User: A loop proline, surrounded by a largely acidic surface, marks the site on this bacterial phosphoesterase. Here are the sequences.

Target: MKVVVFSDTHLNHVNRDLERLCDRYCREADLVIHLGDWVRAPVLDFFEQYPLEGVCGNMDDAVLRSRLPDRKVLHLNGHRVGIVHGWGPGGDLRARLRGEFSGVEAILYGHTHLPFKGTEDGVFWMNPGSVFSGRGRVRSSLAILHLGPTIDGEIVEL

Starting minibinder: QPRRALYALFRTLRRRLRAAQAGGRGDSRASALAAAEAALRRMTPEERRAVLRSLRRYVRIYSPSGPSYSSDEVDRSIAAIAEELLRRFDQ

Predicted complex (target, then binder):
Amino acid sequence: MKVVVFSDTHLNHVNRDLERLCDRYCREADLVIHLGDWVRAPVLDFFEQYPLEGVCGNMDDAVLRSRLPDRKVLHLNGHRVGIVHGWGPGGDLRARLRGEFSGVEAILYGHTHLPFKGTEDGVFWMNPGSVFSGRGRVRSSLAILHLGPTIDGEIVEL
Amino acid sequence: QPRRALYALFRTLRRRLRAAQAGGRGDSRASALAAAEAALRRMTPEERRAVLRSLRRYVRIYSPSGPSYSSDEVDRSIAAIAEELLRRFDQ
């Protein structure tokens, strides 16, 4: 099962760059996940042409908050996967997010605009980064998640 | 234009089904299915093939026995409509 993971698009409207990315990466995907900060309804409407799961981020408006949960546990190909945007105070972000989920094998989060992939205490962690707004020396990115007998994935620099 | 046809179909389905879910006595699955079928019949063969491929993925993810869990009634309704469209056009 192949999942494409976006976060932090920060768009008020759909543009050609988003369309090209989805033509390239979402066409062959089984599922698309967006981890929040869309930040306007037309962007969510665009992504809804695919099998889609999503959460609300801190920059999303009241319309998006009425249509999206703050966090969710997905059951994907026999795996329990937590999704969340992950805003909040600094410090140990992943420790805080770990406390927000129970019985998950993976946690996907956004917010930081910094891609991450790693396994900590038996939980697979992934942040896709931001598709248009990388931070510091970090390029823009998305992620691909592979849900086979085990969970694996890759960060795709853009 | 396959991507445009796909986007238009899913936008139509979601809008109709969300209106019903939000407490309106709007379109049911039957009405949304009829609109989607009419749209598929107006598509070019290339557009229709692309849409049917996407509907197969949608059913695999969101069907009641699928590998993905969704609590959204709209997604389950779309999966049911997609199964029926595949029965009508995948022959």

How does the binder sit?

Advisor: Its first helix runs along the target's Glu19, Asp23, Asp45, Phe46, Glu48 and Gln49. Its third helix covers the target's Asp30 and that proline, Pro51, and the following loop reaches the target's His75 and Asn77. All structures and binding effects here are computed predictions, not experimental findings. Each variant mutates the template, the best binder so far, and is compared with it.

User: What does p.Tyr58Val do in the third helix?

Advisor: It ranks worse. The binder's Tyr58 lies against the target's Pro51, and with valine there is no reliable model of the complex. Aromatic rings stack well on proline, and a short, branched side chain probably cannot replace that surface.

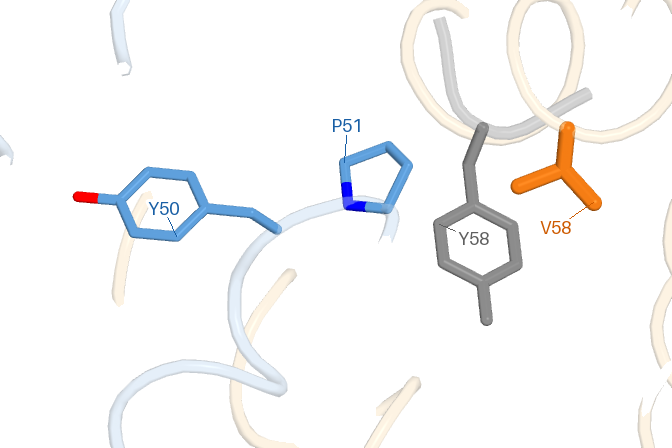
The p.Tyr58Val site beside target Tyr50 and Pro51, with the old side chain gray, the new one orange and target residues blue. Dashes in these pictures mark polar contacts in a single prediction; the text counts only contacts that most of the models share.

User: And p.Arg53Gln/p.Ile61Gln, in the same helix?

Advisor: The pair is predicted to be damaging. It removes the binder's Arg53 from near the target's like-charged Arg27, but also makes Ile61, which rests on the target's Asp30, polar. The binding pose becomes uncertain, and neither mutation can be blamed alone.

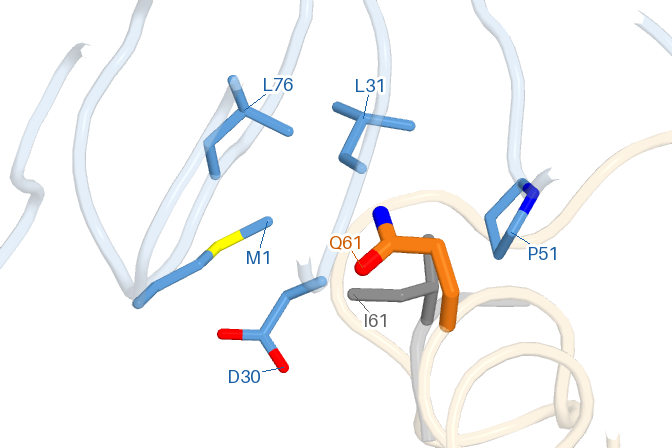
The p.Ile61Gln site with target Asp30, Leu31 and Pro51.

User: How about p.Arg3His/p.Ile61Ser?

Advisor: This variant ranks worse, with no dependable pose. The binder's Arg3, in the first helix, forms salt bridges with the target's Glu19 and Asp23, which a shorter, mostly neutral histidine is unlikely to keep. Serine also removes the greasy bulk of Ile61, so either loss could matter.

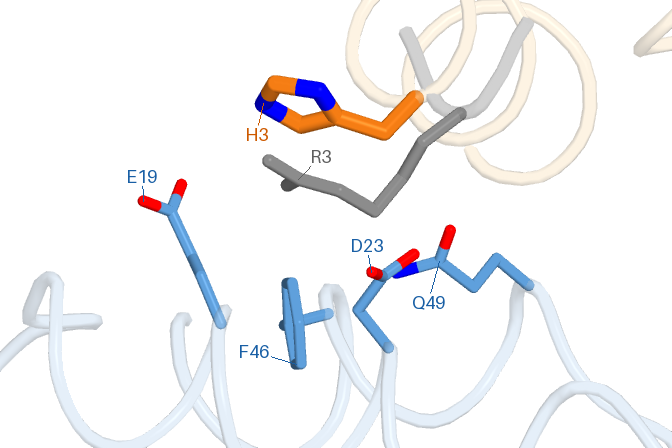
The p.Arg3His site with target Glu19, Asp23 and Phe46.

User: What happens with p.Tyr58Lys?

Advisor: It is predicted to be damaging, and the binder finds no clear placement. Lysine is long but has no flat face for the target's Pro51, which suggests that reach alone is not enough here.

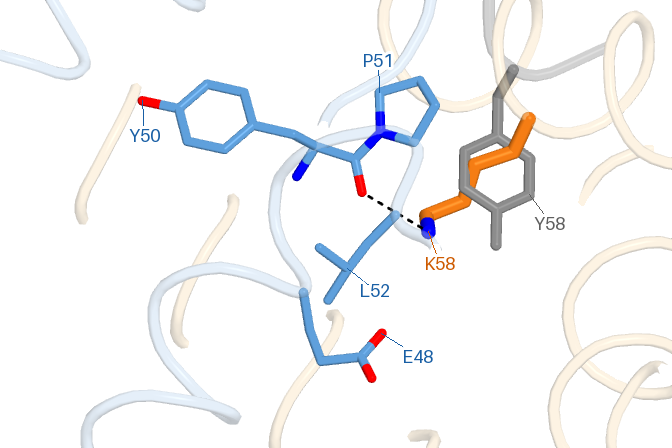
The p.Tyr58Lys site near target Tyr50, Pro51 and Leu52.

User: What of p.Tyr7Ser/p.Ser70Trp?

Advisor: Together they rank worse, leaving the pose unresolved. The binder's Tyr7 spreads from the first helix over the target's Asp45, Phe46 and Gln49, while Ser70, in the loop, only grazes the target's Glu53 and Lys72. Losing the ring is a plausible cause, but the bulky tryptophan may contribute.

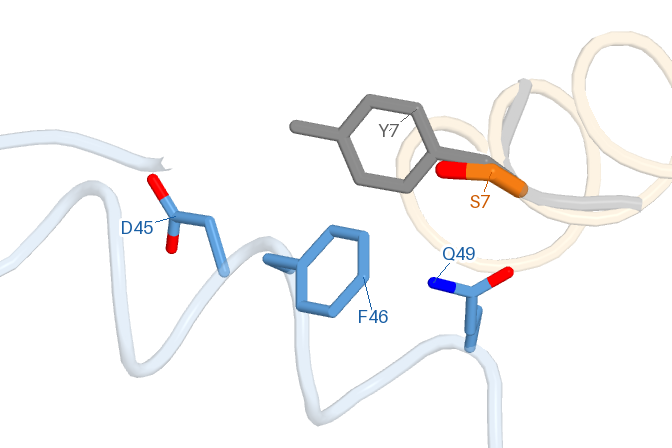
The p.Tyr7Ser site with target Asp45, Phe46 and Gln49, the variant overlaid on the earlier design's pose.

User: How does p.Pro67Ser fare in the loop?

Advisor: It ranks worse. The binder's Pro67 touches the target's Asn77 and shares a backbone hydrogen bond with it. Serine could keep that bond in principle, yet no convincing complex emerges, perhaps because it offers less nonpolar surface.

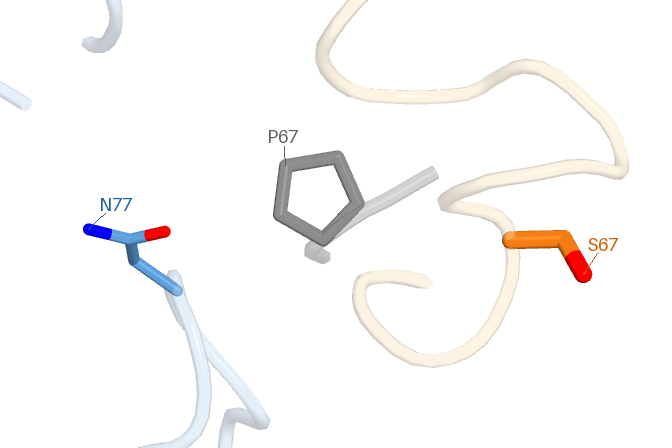
The p.Pro67Ser site beside target Asn77, the variant overlaid on the earlier design's pose.

User: And p.Arg14Gln, in the first helix?

Advisor: That is predicted to be severely damaging. The binder's Arg14 leans on the target's Glu48 and hydrogen-bonds to its backbone. Glutamine can donate hydrogen bonds too, but it gives no trustworthy pose, so being polar does not seem sufficient.

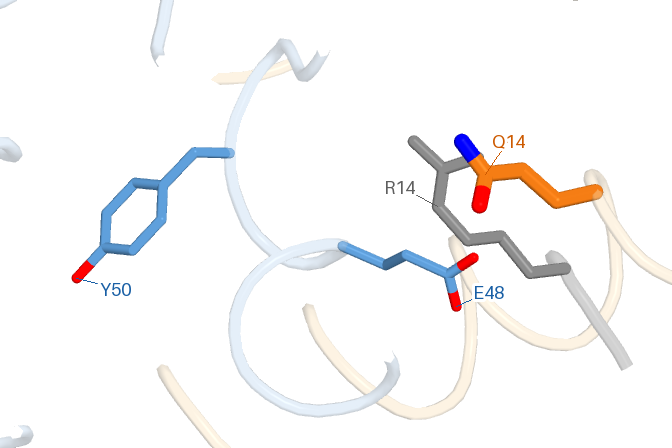
The p.Arg14Gln site with target Glu48 and Tyr50.

User: What about p.Arg57Lys/p.Pro67Leu?

Advisor: This pair ranks better and becomes the template. In the third helix, Arg57 has a salt bridge with the target's Glu28 and a hydrogen bond to the backbone of Arg27. Lysine gives up the bridge, bonds to the target's backbone at Cys26, Arg27 and Ala29, and lies against Asp30 and Pro51. Its ammonium group suits such a cluster of carbonyl oxygens.

In the loop, leucine keeps the backbone bond to the target's Asn77 and adds packing on Met1. The binder's Arg3 loses its packing on the target's Asp23. Either mutation, or both, could supply the gain.

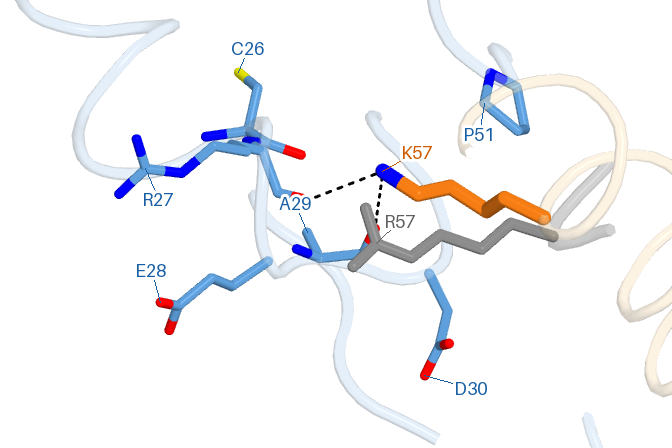
The p.Arg57Lys site with target Cys26, Arg27, Glu28, Ala29, Asp30 and Pro51.

User: What does p.Asp75Trp do in the fourth helix?

Advisor: It ranks worse. Replacing the binder's Asp75 removes a like charge near the target's Glu53, and tryptophan merely brushes the target's Leu52. The binder's Arg14 even gains a salt bridge with the target's Glu48, and Tyr58 gains contacts with the target's Tyr50. These contacts do not explain the decline.

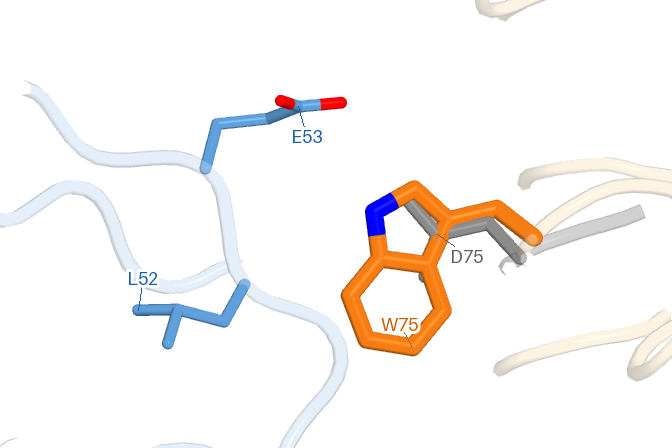
The p.Asp75Trp site near target Leu52 and Glu53.

User: And p.Arg11Gln/p.Ser68Asp?

Advisor: The combination is predicted to be damaging. In the first helix, glutamine settles against the target's Asp45, which Arg11 only skims. In the loop, aspartate touches the target's His75 but lacks the hydrogen bond Ser68 makes to its backbone. The binder's Tyr69 stops packing on His75, while Arg14 gains a salt bridge with the target's Glu48. The disturbed loop may be responsible, though the mutations are not separated.

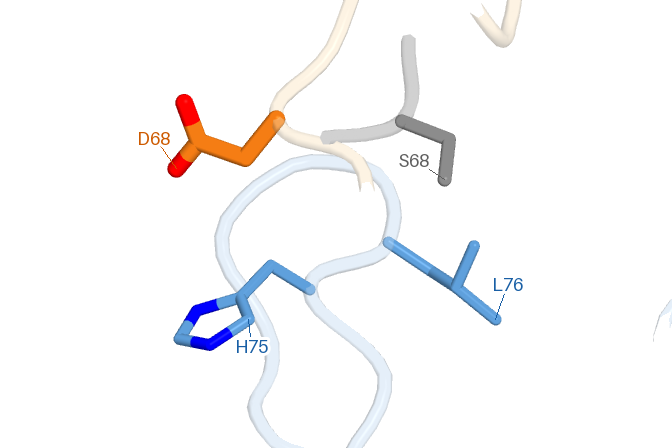
The p.Ser68Asp site with target His75 and Leu76.

User: How does p.Ser68Val compare?

Advisor: It is predicted to be advantageous and is carried forward. Valine also gives up the bond to the target's His75, but packs against the target's Leu76, and the binder's Ile61 now reaches the target's Pro51. Nonpolar contact appears to be worth more here than serine's hydrogen bond.

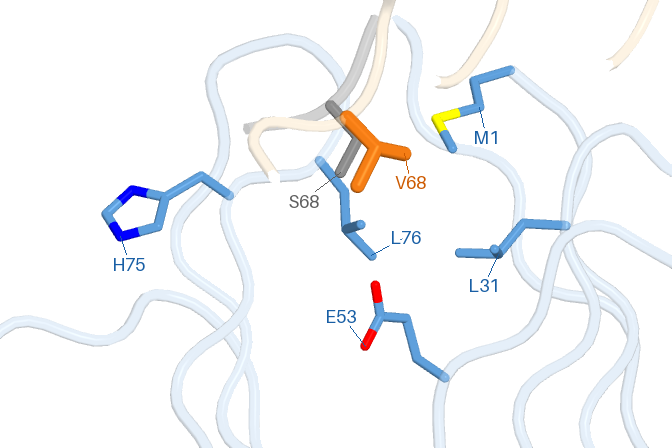
The p.Ser68Val site with target Leu31, His75 and Leu76.

User: What comes of p.Arg14His?

Advisor: It ranks better and joins the template. Like arginine, histidine rests on the target's Glu48 and hydrogen-bonds to its backbone, so the contacts alone do not account for the gain. A compact ring may hold that geometry more readily than flexible arginine or glutamine.

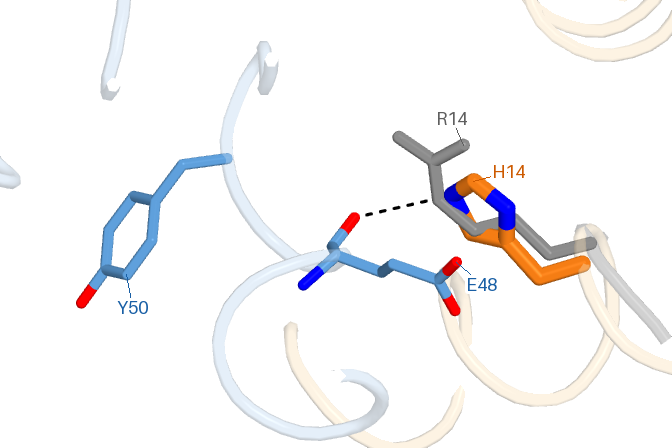
The p.Arg14His site with target Glu48 and Tyr50.

User: And p.Leu6Phe/p.Arg11Gln, both in the first helix?

Advisor: This variant ranks far worse, without a credible pose. In the current template, the binder's Leu6 lightly touches the target's Gln49, and Arg11 forms a salt bridge with the target's Asp45. Glutamine removes that charge, and phenylalanine may crowd the helix. Both variants containing Gln11 rank worse, but each carries another mutation.

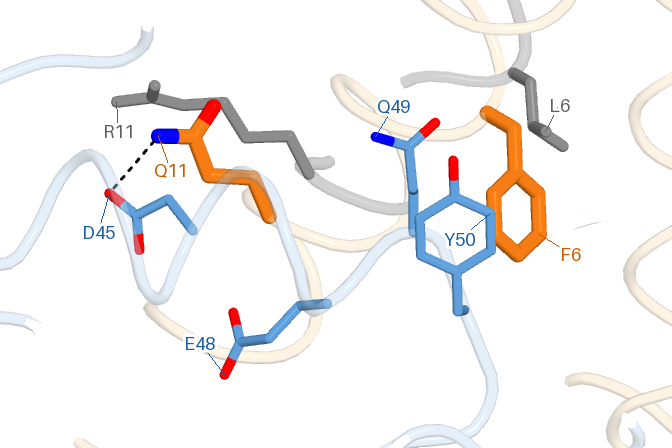
The p.Leu6Phe/p.Arg11Gln sites with target Asp45, Glu48 and Gln49.

User: What about p.His14Arg/p.Ile61Leu?

Advisor: It is predicted to be strongly damaging. The restored arginine touches the target's Glu48 without the backbone bond. Leucine keeps isoleucine's contacts with the target's Asp30 and Pro51 and adds Leu31. However, the binder's Lys57 and Tyr62 both come off Pro51, and Tyr62 loses its bond to the backbone of the target's Leu52. Leucine's shape may unsettle its neighbours, but the return to arginine probably costs something too.

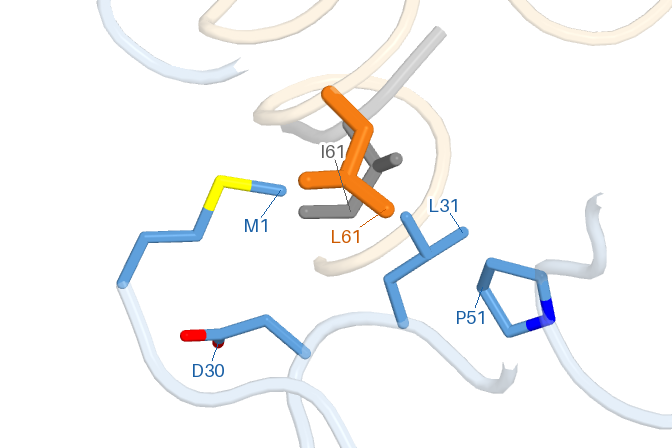
The p.Ile61Leu site with target Asp30, Leu31 and Pro51.

User: How does p.Tyr58Met fare?

Advisor: It ranks far worse. Methionine keeps tyrosine's contact with the target's Pro51 and adds the target's Tyr50, so lost contacts are not the explanation. As with valine and lysine, the missing aromatic ring is a plausible reason.

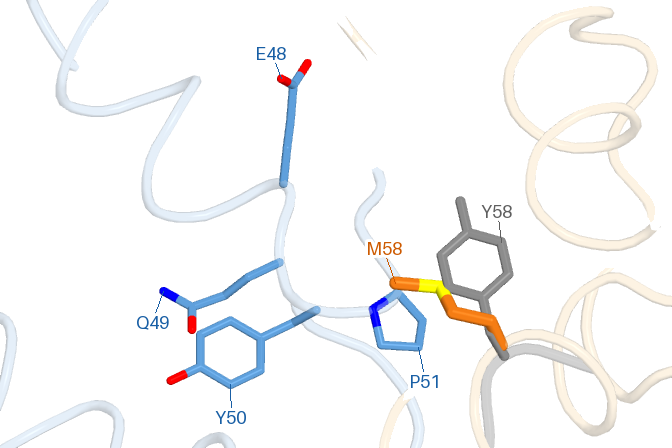
The p.Tyr58Met site with target Gln49, Tyr50 and Pro51.

User: And p.Lys57Arg/p.Leu67Ile?

Advisor: A heavily damaging effect is predicted. Arginine keeps lysine's bonds to the target's backbone at Arg27 and Ala29, adds Cys26, and stays on Pro51 while leaving Asp30. Isoleucine touches the target's Met1 and Asn77 but lacks leucine's backbone bond to Asn77. Branching close to the backbone may distort the loop, although the two effects cannot be disentangled.

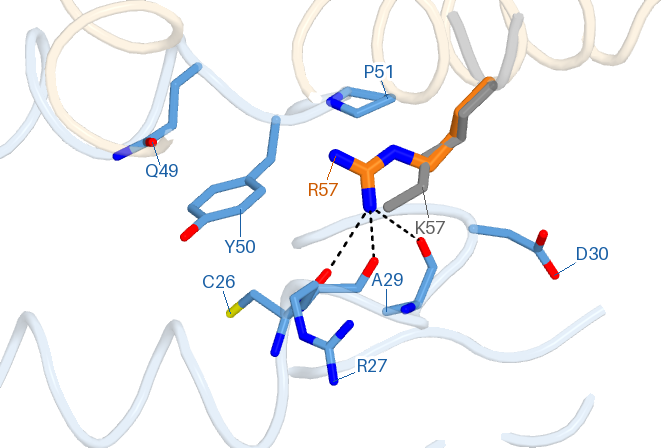
The p.Lys57Arg site with target Cys26, Arg27, Ala29, Asp30 and Pro51.

User: What does p.Ala50Glu/p.Ser71Ala do?

Advisor: It is predicted to be advantageous and becomes the template. The binder's Ala50, in the third helix, has no lasting target contact, whereas glutamate forms a salt bridge with the target's Arg27. The binder's Arg53 also comes near that arginine, and the new acid may ease their repulsion. Loop position 71 makes no consistent contact before or after, so the bridge is the likelier cause, though it is not tested alone.

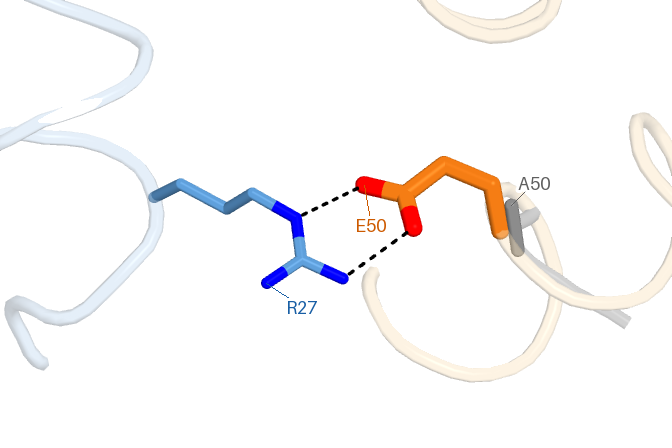
The p.Ala50Glu site beside target Arg27.

User: And p.Tyr58Met on this template?

Advisor: It ranks worse. Methionine again touches the target's Tyr50 as well as Pro51, and again falls short of tyrosine, consistent with a preference for a ring over the proline.

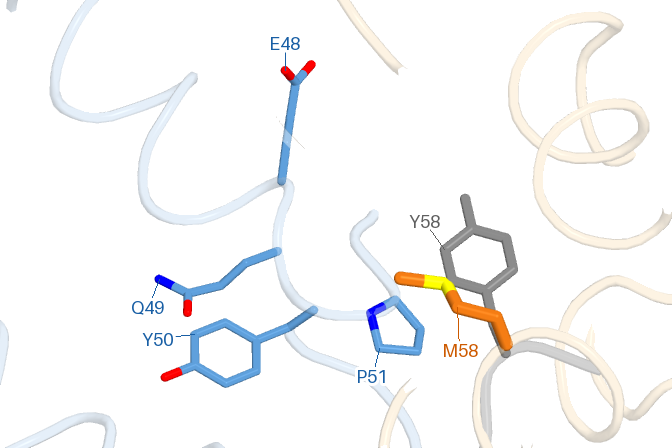
The p.Tyr58Met site with target Glu48, Tyr50 and Pro51.

User: Which design is best overall, and what does this target want?

Advisor: The best carries p.Arg14His/p.Ala50Glu/p.Arg57Lys/p.Pro67Leu/p.Ser68Val/p.Ser71Ala. It ranks far better than the start, and its interface is predicted with confidence.

Final sequence: QPRRALYALFRTLHRRLRAAQAGGRGDSRASALAAAEAALRRMTPEERREVLRSLRKYVRIYSPSGLVYSADEVDRSIAAIAEELLRRFDQ

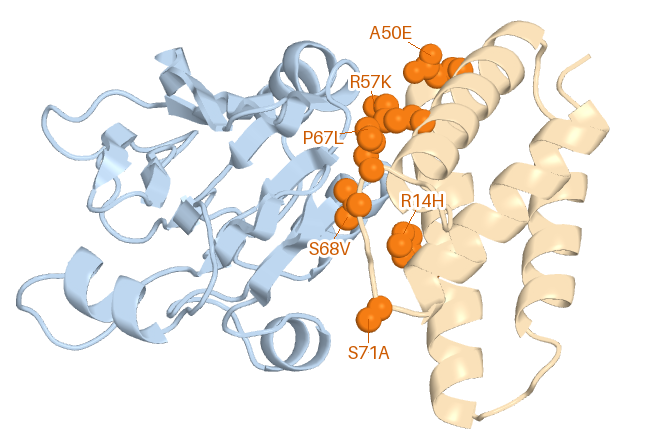
The whole final complex, with the target pale blue, the binder pale orange and side chains that differ from the start as orange spheres.

The predictions favor covering the target's Pro51 with the binder's aromatic Tyr58, flanked by Ile61 and Tyr62. Next to these, they favor lysine at binder position 57 for the target's backbone carbonyls and glutamate at 50 for the target's Arg27, although both are seen only in paired mutations.

Along the first helix, the models prefer histidine at 14, bonded to the backbone of the target's Glu48. They also retain Tyr7 over the target's Phe46, and Arg3, Arg11 and Arg18 opposite its acids. In the loop, they favor nonpolar side chains: Val68 against the target's Leu76 and, with less direct evidence, Leu67 against Met1, its backbone still bonded to the target's Asn77.

The predictions argue against valine, lysine or methionine at binder position 58, glutamine at 14, serine at 67 and tryptophan at 75. Replacing Ile61 also looks risky, though it never changes alone. Extra contacts or one less charge repulsion do not guarantee stronger predicted binding, and side-chain shape and backbone hydrogen bonds appear to matter at least as much.